Student: How can a small protein grip a site that mixes oily and polar groups, when every polar group it buries must give up water? The target is a thioredoxin fold domain-containing protein from Klebsiella pneumoniae, possibly just one domain of it.

Target: MESLPLDTITYKAPDEKYVIGVFTDITCGFCQKLHSDLQSYLDKGITIKFIAYPRAGMNSMIARNMASVWCADDKPAALTRAMKGDGLPEKQPTKACMDSIQSQFNAGNMFKLSGTPSGLSLKGLC

Starting 63-residue minibinder: MPYIFIKIFDLGGNGPLVVVTVGPDWKDPKNIVKEVVIDDDDDDDLDKLIKAIEEAIEKMEKQ

Folding the sequences together gives this model.
């Protein structure tokens, strides 16, 4: 069953061969590193759809800041600036954008992101 | 076109656990899961991620 579309932020490869979805948090260091190398992925034909996953939860400043990014008129540009630490949109997020972030966060939780970071290989690092 | 989903867990400083899944429904936890830990490194983490994506695609095409 194909799910309802999430309001992802998409960076489309010019010669698209694959589409990947990445659950992301604008404060996550690896997410920031991946974003800094984004063009390399696009050059290889990998389109990337970023799915909001504010790790501190929906009551966090991170969730509100991500909602502001997802509410921006130019969402890819806003996400890039947020990942670089170059600023956040000045407008407060609408309820609709907060609801969109909530839906994306819920999707990440369905995909076993809730609770512990992985109990598989890194339990000493939790 | 295959859909590949990447989850990134921040594990407190040594680097993320990156979980790669493939399938027609990205929300279905029964889909194929590839789990890759990407260490802090010598600048080969992009290559590791691309390799994990390629492995996930191969698994989806075969089963």
């Amino acid at each position: 069953m194909e799910s309802l579309p999430l309001d992802t932020i998409t960076y489309k490869a010019p010669d698209e061969k694959y589409v990947i979805g990445v659950f992301t948090d604008i404060t996550c260091g690896f997410c920031q590193k991946l974003h800094s190398d984004l063009q390399s992925y696009l050059d290889k034909g990998i389109t990337i759809k970023f799915i909001a996953y504010p790790r501190a939860g929906m009551n966090s400043m991170i969730a509100r800041n991500m909602a502001s990014v997802w509410c921006a008129d130019d969402k890819p540009a806003a996400l890039t600036r947020a990942m670089k630490g170059d600023g956040l949109p000045e407008k407060q997020p609408t309820k609709a954008c907060m609801d969109s972030i909530q839906s994306q966060f819920n999707a990440g939780n369905m995909f076993k992101l809730s609770g512990t970071p992985s109990g598989l290989s890194l339990k000493g690092l939790c | 076109m295959p859909y590949i989903f990447i989850k990134i867990f921040d594990l407190g400083g040594n680097g993320p656990l990156v979980v790669v899944t493939v399938g027609p429904d990205w929300k279905d936890p029964k889909n194929i899961v590839k789990e890759v830990v990407i260490d802090d490194d010598d600048d080969d983490d992009l290559d590791k991620l691309i390799k994990a994506i390629e492995e996930a695609i191969e698994k989806m095409e075969k089963q």

Tutor: Every structure and binding verdict here comes from computation, not experiment. Each mutant is compared with the parent sequence, the best binder so far.

Student: What do Ile8→Met and Leu17→Ala do, in the binder's first and second strands?

Tutor: The starting binder has no reliable placement on the target, so neither old residue has known contacts. The mutant is about level by the score and also unplaced, so the parent sequence stays.

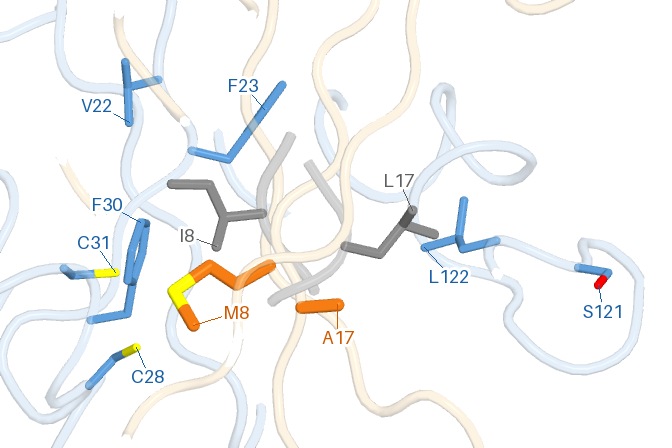
Ile8→Met and Leu17→Ala with target Phe23 and Phe30; old side chains are gray, new ones orange and target residues blue. Only one of the repeated predictions is pictured each time, with dashes for its possible hydrogen bonds; some don't hold up in repeat predictions, and the text doesn't count them.

Student: And Leu17→Phe, with Pro29→Ala in a loop and Asp45→Arg in the helix?

Tutor: Predicted binding is essentially unchanged, with no trustworthy interface to interpret.

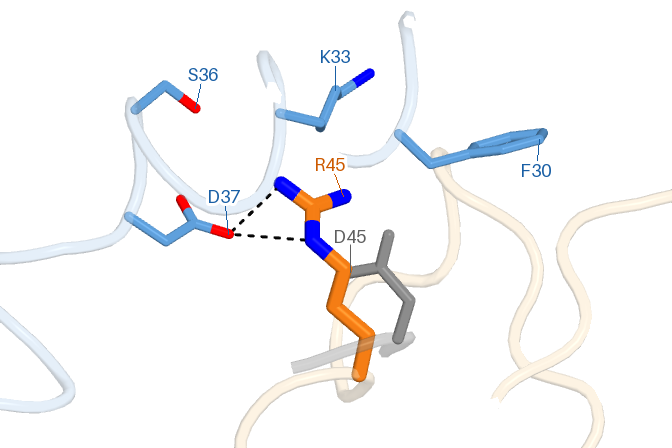
Asp45→Arg with target Phe30, Lys33 and Asp37.

Student: What about Phe5→Tyr in the first strand and Lys27→Gly in a loop?

Tutor: The pair is computed to be neutral, and the placement remains uncertain.

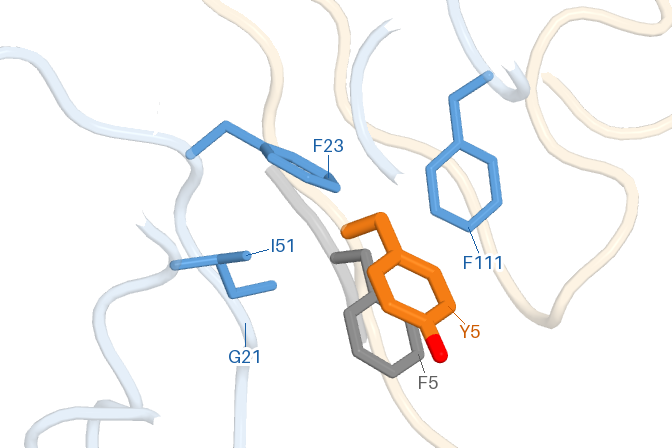
Phe5→Tyr with target Phe23, Ile51 and Phe111.

Student: Asp10→Ser in the first strand, with Ile38→Val in the third?

Tutor: Shortening both makes little difference by the score and settles no binding position.

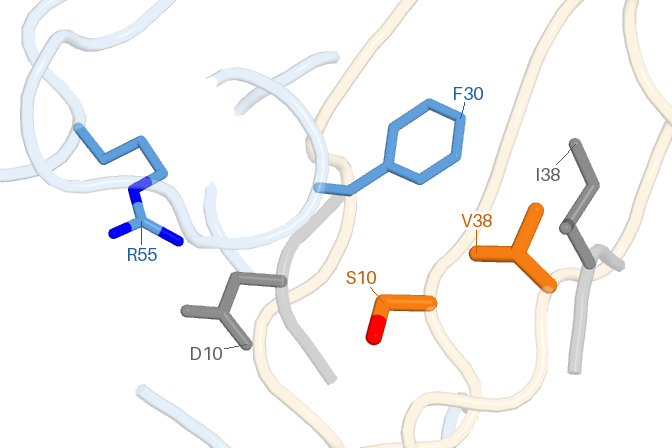
Ile38→Val and Asp10→Ser with target Phe30 and Arg55.

Student: How about Ile6→Leu and Lys7→Gln in the first strand, plus Pro29→Asp?

Tutor: The prediction is about the same, again without dependable contacts.

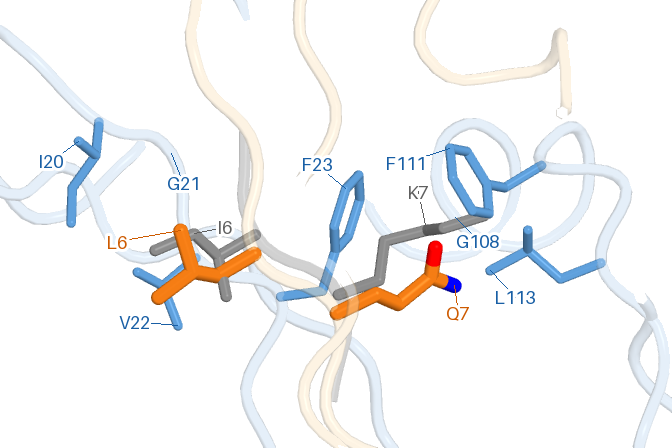
Lys7→Gln and Ile6→Leu with target Ile20, Phe23 and Phe111.

Student: Pro2→Glu in a loop, with Ile4→Met in the first strand?

Tutor: This mutant roughly ties by the score and remains unplaced. None of the mutations so far is kept.

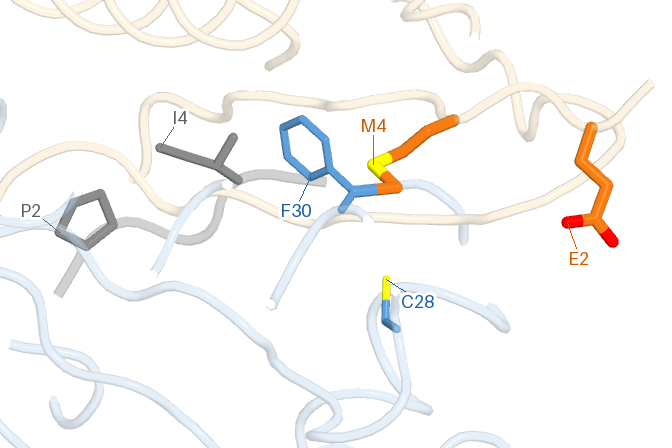
Ile4→Met and Pro2→Glu with target Cys28 and Phe30, the old binder overlaid on the new pose.

Student: What of Ile4→Thr, with Pro16→Tyr and Gly23→Gln in the second strand?

Tutor: The old residues have no assignable contacts. This mutant is superior by the score and becomes the parent sequence. Thr4 rests against target Ile20 and forms a backbone hydrogen bond with target Gly21. Tyr16 meets target Phe30, while Gln23 grazes target Phe111. Replacing proline and glycine may steady the strand while tyrosine adds aromatic packing, but no single mutation can take the credit.

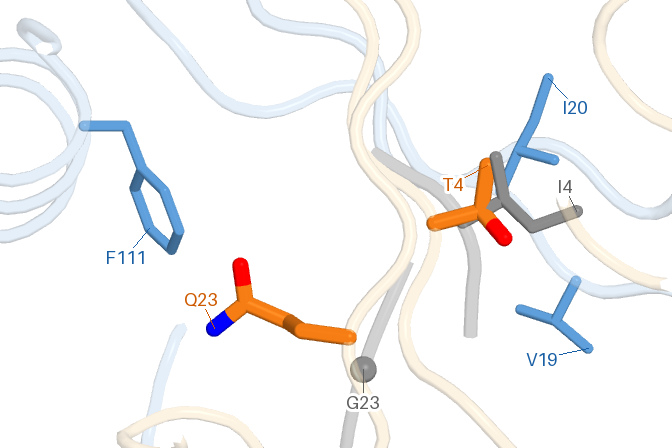
Ile4→Thr and Gly23→Gln with target Val19, Ile20 and Phe111.

Student: In the helix, Asp45 makes a salt bridge with target Lys33, near the like-charged target Asp37, and Leu49 contacts target Tyr41. What do Asp45→Ile and Leu49→Glu do?

Tutor: They are predicted to impair binding severely and are dropped. The binder no longer docks reliably. Losing the salt bridge and putting charge at a hydrophobic contact could both contribute.

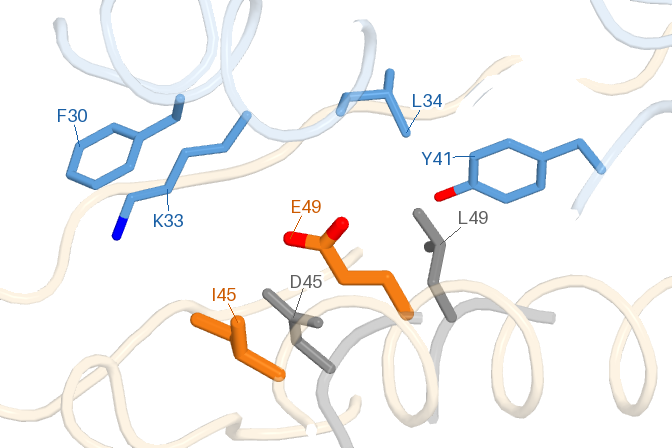
Leu49→Glu and Asp45→Ile with target Lys33 and Tyr41.

Student: Ile8 and second-strand Val18 touch target Phe30, and Ile8 also holds target Cys126 through packing and a backbone hydrogen bond. Helix residue Leu46 meets target Tyr41. What about Ile8→Leu, Val18→Ala and Leu46→Met?

Tutor: The set is computed to be unfavorable and is discarded. Leu8 keeps target Phe30 but loses Cys126, and Ala18 has no steady partner. Met46 reaches more target residues, yet Asp10 loses its backbone bond to target Gly124. Weaker strand pairing and thinner cover over target Phe30 probably outweigh the gains.

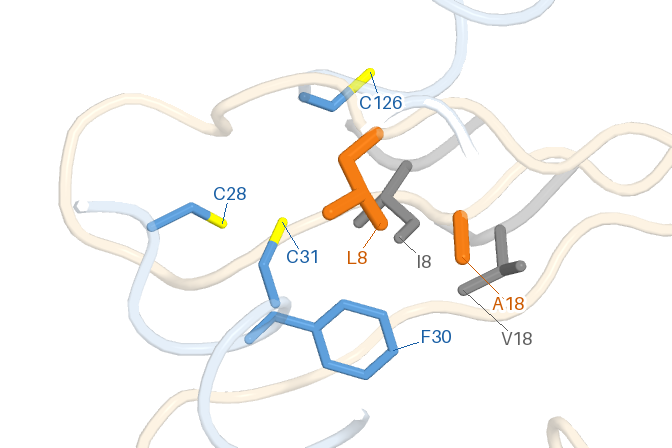
Ile8→Leu and Val18→Ala with target Phe30 and Cys126.

Student: Asp10 has that bond in the parent sequence, and helix residue Glu54 lies against target Tyr18. What follows from Asp10→Ala and Glu54→Leu?

Tutor: Predicted binding hardly moves, so neither is kept. Ala10 bonds to the backbones of target Lys123 and Gly124, and Leu54 still meets target Tyr18, while binder Phe9 loses target Leu122. Neither acidic side chain seems essential.

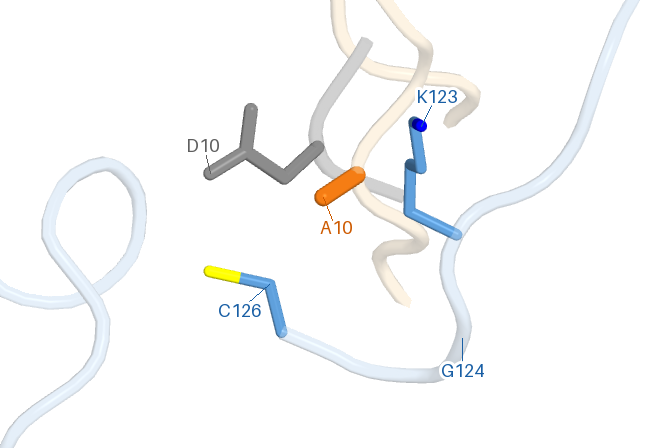
Asp10→Ala with target Lys123, Gly124 and Cys126.

Student: Lys7 touches target Phe23, Phe111 and Leu125, and hydrogen-bonds to the backbones of target Gly108 and Phe111. How does Lys7→Gln fare with Leu46→Ile, at the contact with target Tyr41?

Tutor: The pair is predicted to improve binding and is carried forward. Gln7 keeps both phenylalanine contacts without those hydrogen bonds. Ile46 touches target Asp37 and Tyr41, and binder Asp47 gains a salt bridge with target Lys44, though Asp10 loses its backbone bond. Removing a charge from oily surroundings may help, as may a better seated helix. Gln7 did not rescue the unplaced binder earlier, so any benefit likely depends on context.

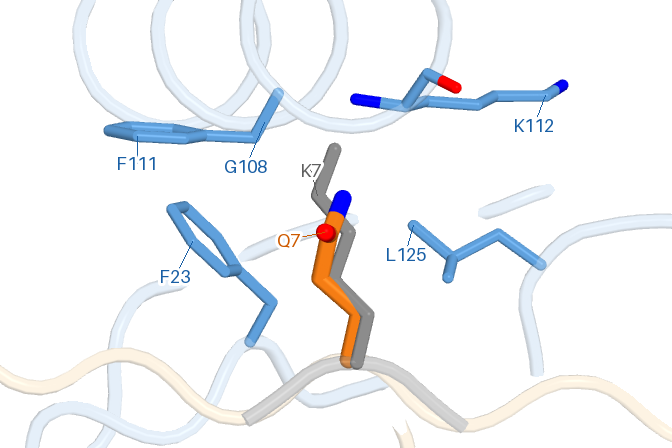
Lys7→Gln with target Phe23, Gly108, Phe111 and Leu125.

Student: Thr4 sits by target Ile20 and Gly21, and Val18 on target Phe30. What about Thr4→Ile and Val18→Leu?

Tutor: They are computed to be favorable, and both enter the parent sequence. Ile4 keeps its contacts and adds target Tyr18, Leu18 stays on target Phe30, and Asp10 regains its backbone bond. Some packing elsewhere is lost, but larger hydrophobic side chains plausibly fit these patches better. Since isoleucine is the original residue, the earlier gain may not have needed threonine.

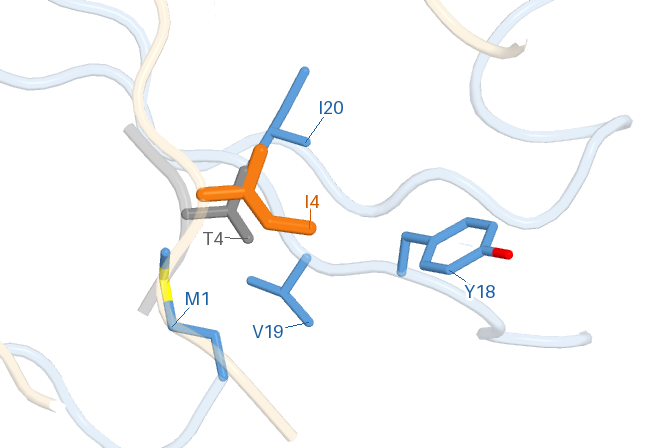
Thr4→Ile with target Tyr18 and Ile20.

Student: Ile6 contacts target Ile20 and Val22 and pairs with the backbones of target Gly21 and Phe23. Lys27 brushes target Met110. What do Ile6→Tyr and Lys27→Asn do?

Tutor: This mutant is far inferior by the score and is set aside. It has no dependable placement. Tyrosine may be too bulky for the paired strands, although its effect is not isolated.

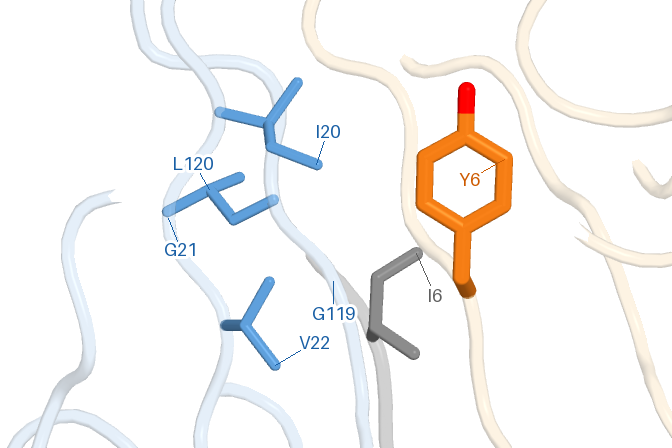
Ile6→Tyr with target Ile20, Gly21 and Val22.

Student: Ile8 holds target Phe30 and Cys126, while Ile38 just reaches that phenylalanine. What about Ile8→Trp and Ile38→Arg?

Tutor: They are computed to be strongly unfavorable, so the parent sequence stands. Trp8 touches target Phe30 and Leu34 but loses Cys126, and Arg38 finds no steady partner. Binder Ile6 and Asp10 also lose backbone bonds, suggesting that the large ring pries the strand away.

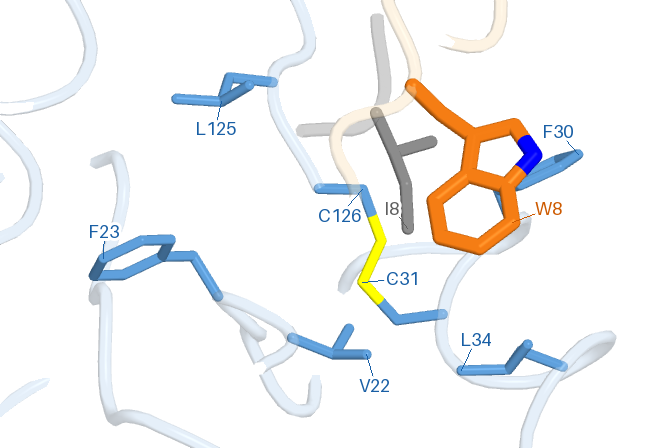
Ile8→Trp with target Phe30, Leu34 and Cys126.

Student: Leu49 now only skims target Tyr41, and its helix neighbor Ile50 contacts target Lys44 and Ile46. How do Leu49→Glu and Ile50→Val fare?

Tutor: They are predicted to impair binding greatly, and neither stays. Glu49 contacts and hydrogen-bonds to target Tyr41, but Val50 loses target Lys44, and some strand packing disappears. One hydrogen bond may not repay stripping water from a carboxylate. That fits both Glu49 mutants, though each carries another mutation.

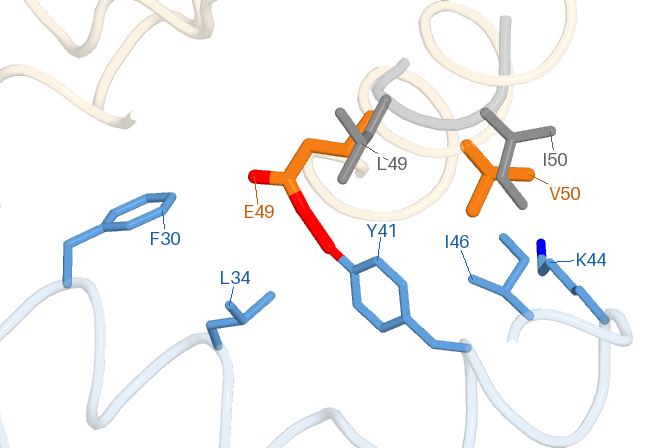
Ile50→Val and Leu49→Glu with target Tyr41, Lys44 and Ile46.

Student: What if Ile8→Trp, at target Phe30 and Cys126, accompanies Thr21→Val, whose second-strand threonine touches target Phe111?

Tutor: The mutant is markedly inferior by the score and is not kept. The binder shifts, leaving Trp8 only glancing contacts with target Tyr41, Ser118 and Gly119. Val21 has no stable contact, and binder Tyr3 and Ile4 lose packing. Both Trp8 mutants point toward a size limit at that position.

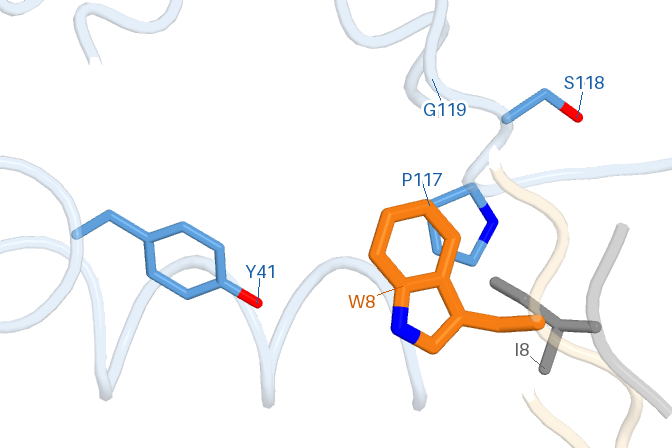
Ile8→Trp with target Tyr41, Ser118 and Gly119, the old binder overlaid on the new pose.

Student: Asp10 bonds to target Gly124, loop residue Asp40 grazes target Lys33, and Leu49 skims target Tyr41. What about Asp10→Thr, Asp40→Ile and Leu49→Ile?

Tutor: Together they are predicted to improve binding and are kept. Thr10 retains the backbone bond and also packs against target Gly124. The backbone of Ile40 hydrogen-bonds to target Lys33, and Ile49 settles onto target Tyr41, although binder Ile6 loses its side-chain packing. Closer fit at these three sites may explain the gain, but their shares cannot be separated.

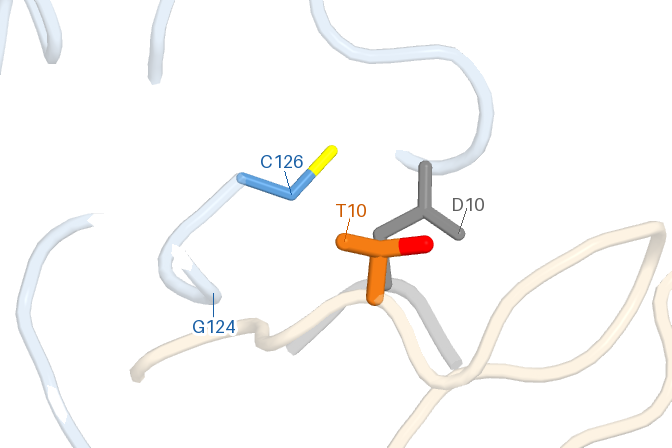
Asp10→Thr with target Gly124 and Cys126.

Student: Which design is best overall?

Tutor: That mutant, which is far superior to the start by the score and has a confidently predicted interface. It carries Lys7→Gln, Asp10→Thr, Pro16→Tyr, Val18→Leu, Gly23→Gln, Asp40→Ile, Leu46→Ile and Leu49→Ile.

Final sequence: MPYIFIQIFTLGGNGYLLVVTVQPDWKDPKNIVKEVVIDIDDDDDIDKIIKAIEEAIEKMEKQ

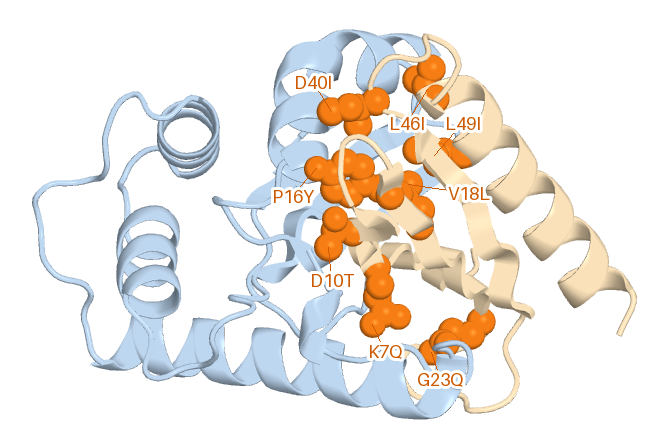
The final complex, with the target pale blue, the binder pale orange and side chains that differ from the start as orange spheres.

Student: So what does this target want from a binder?

Tutor: The predictions favor a first strand that pairs backbone to backbone, with binder positions 4 and 6 on target Gly21 and Phe23, and positions 8 and 10 on target Cys126 and Gly124. Beta-branched side chains, which generally suit strands, fit here: isoleucine at 4, 6 and 8, and threonine at 10.

They also favor covering the target's hydrophobic patches. Binder Phe5 and neutral Gln7 lie on target Phe23 and Phe111, while binder Ile8, Tyr16, Leu18 and Ile38 surround target Phe30. The binder's aromatic Tyr3, Phe9 and Trp26 extend the packing onto target loops. Helix isoleucines at 46, 49 and 50 cover the patch around target Tyr41 and Lys44, and binder Asp45 supplies a negative charge for target Lys33.

Although every mutation is judged in company, the predictions argue against bulky rings at binder positions 6 and 8, glutamate at 49, and trimming the hydrophobic side chains at 18 and 50.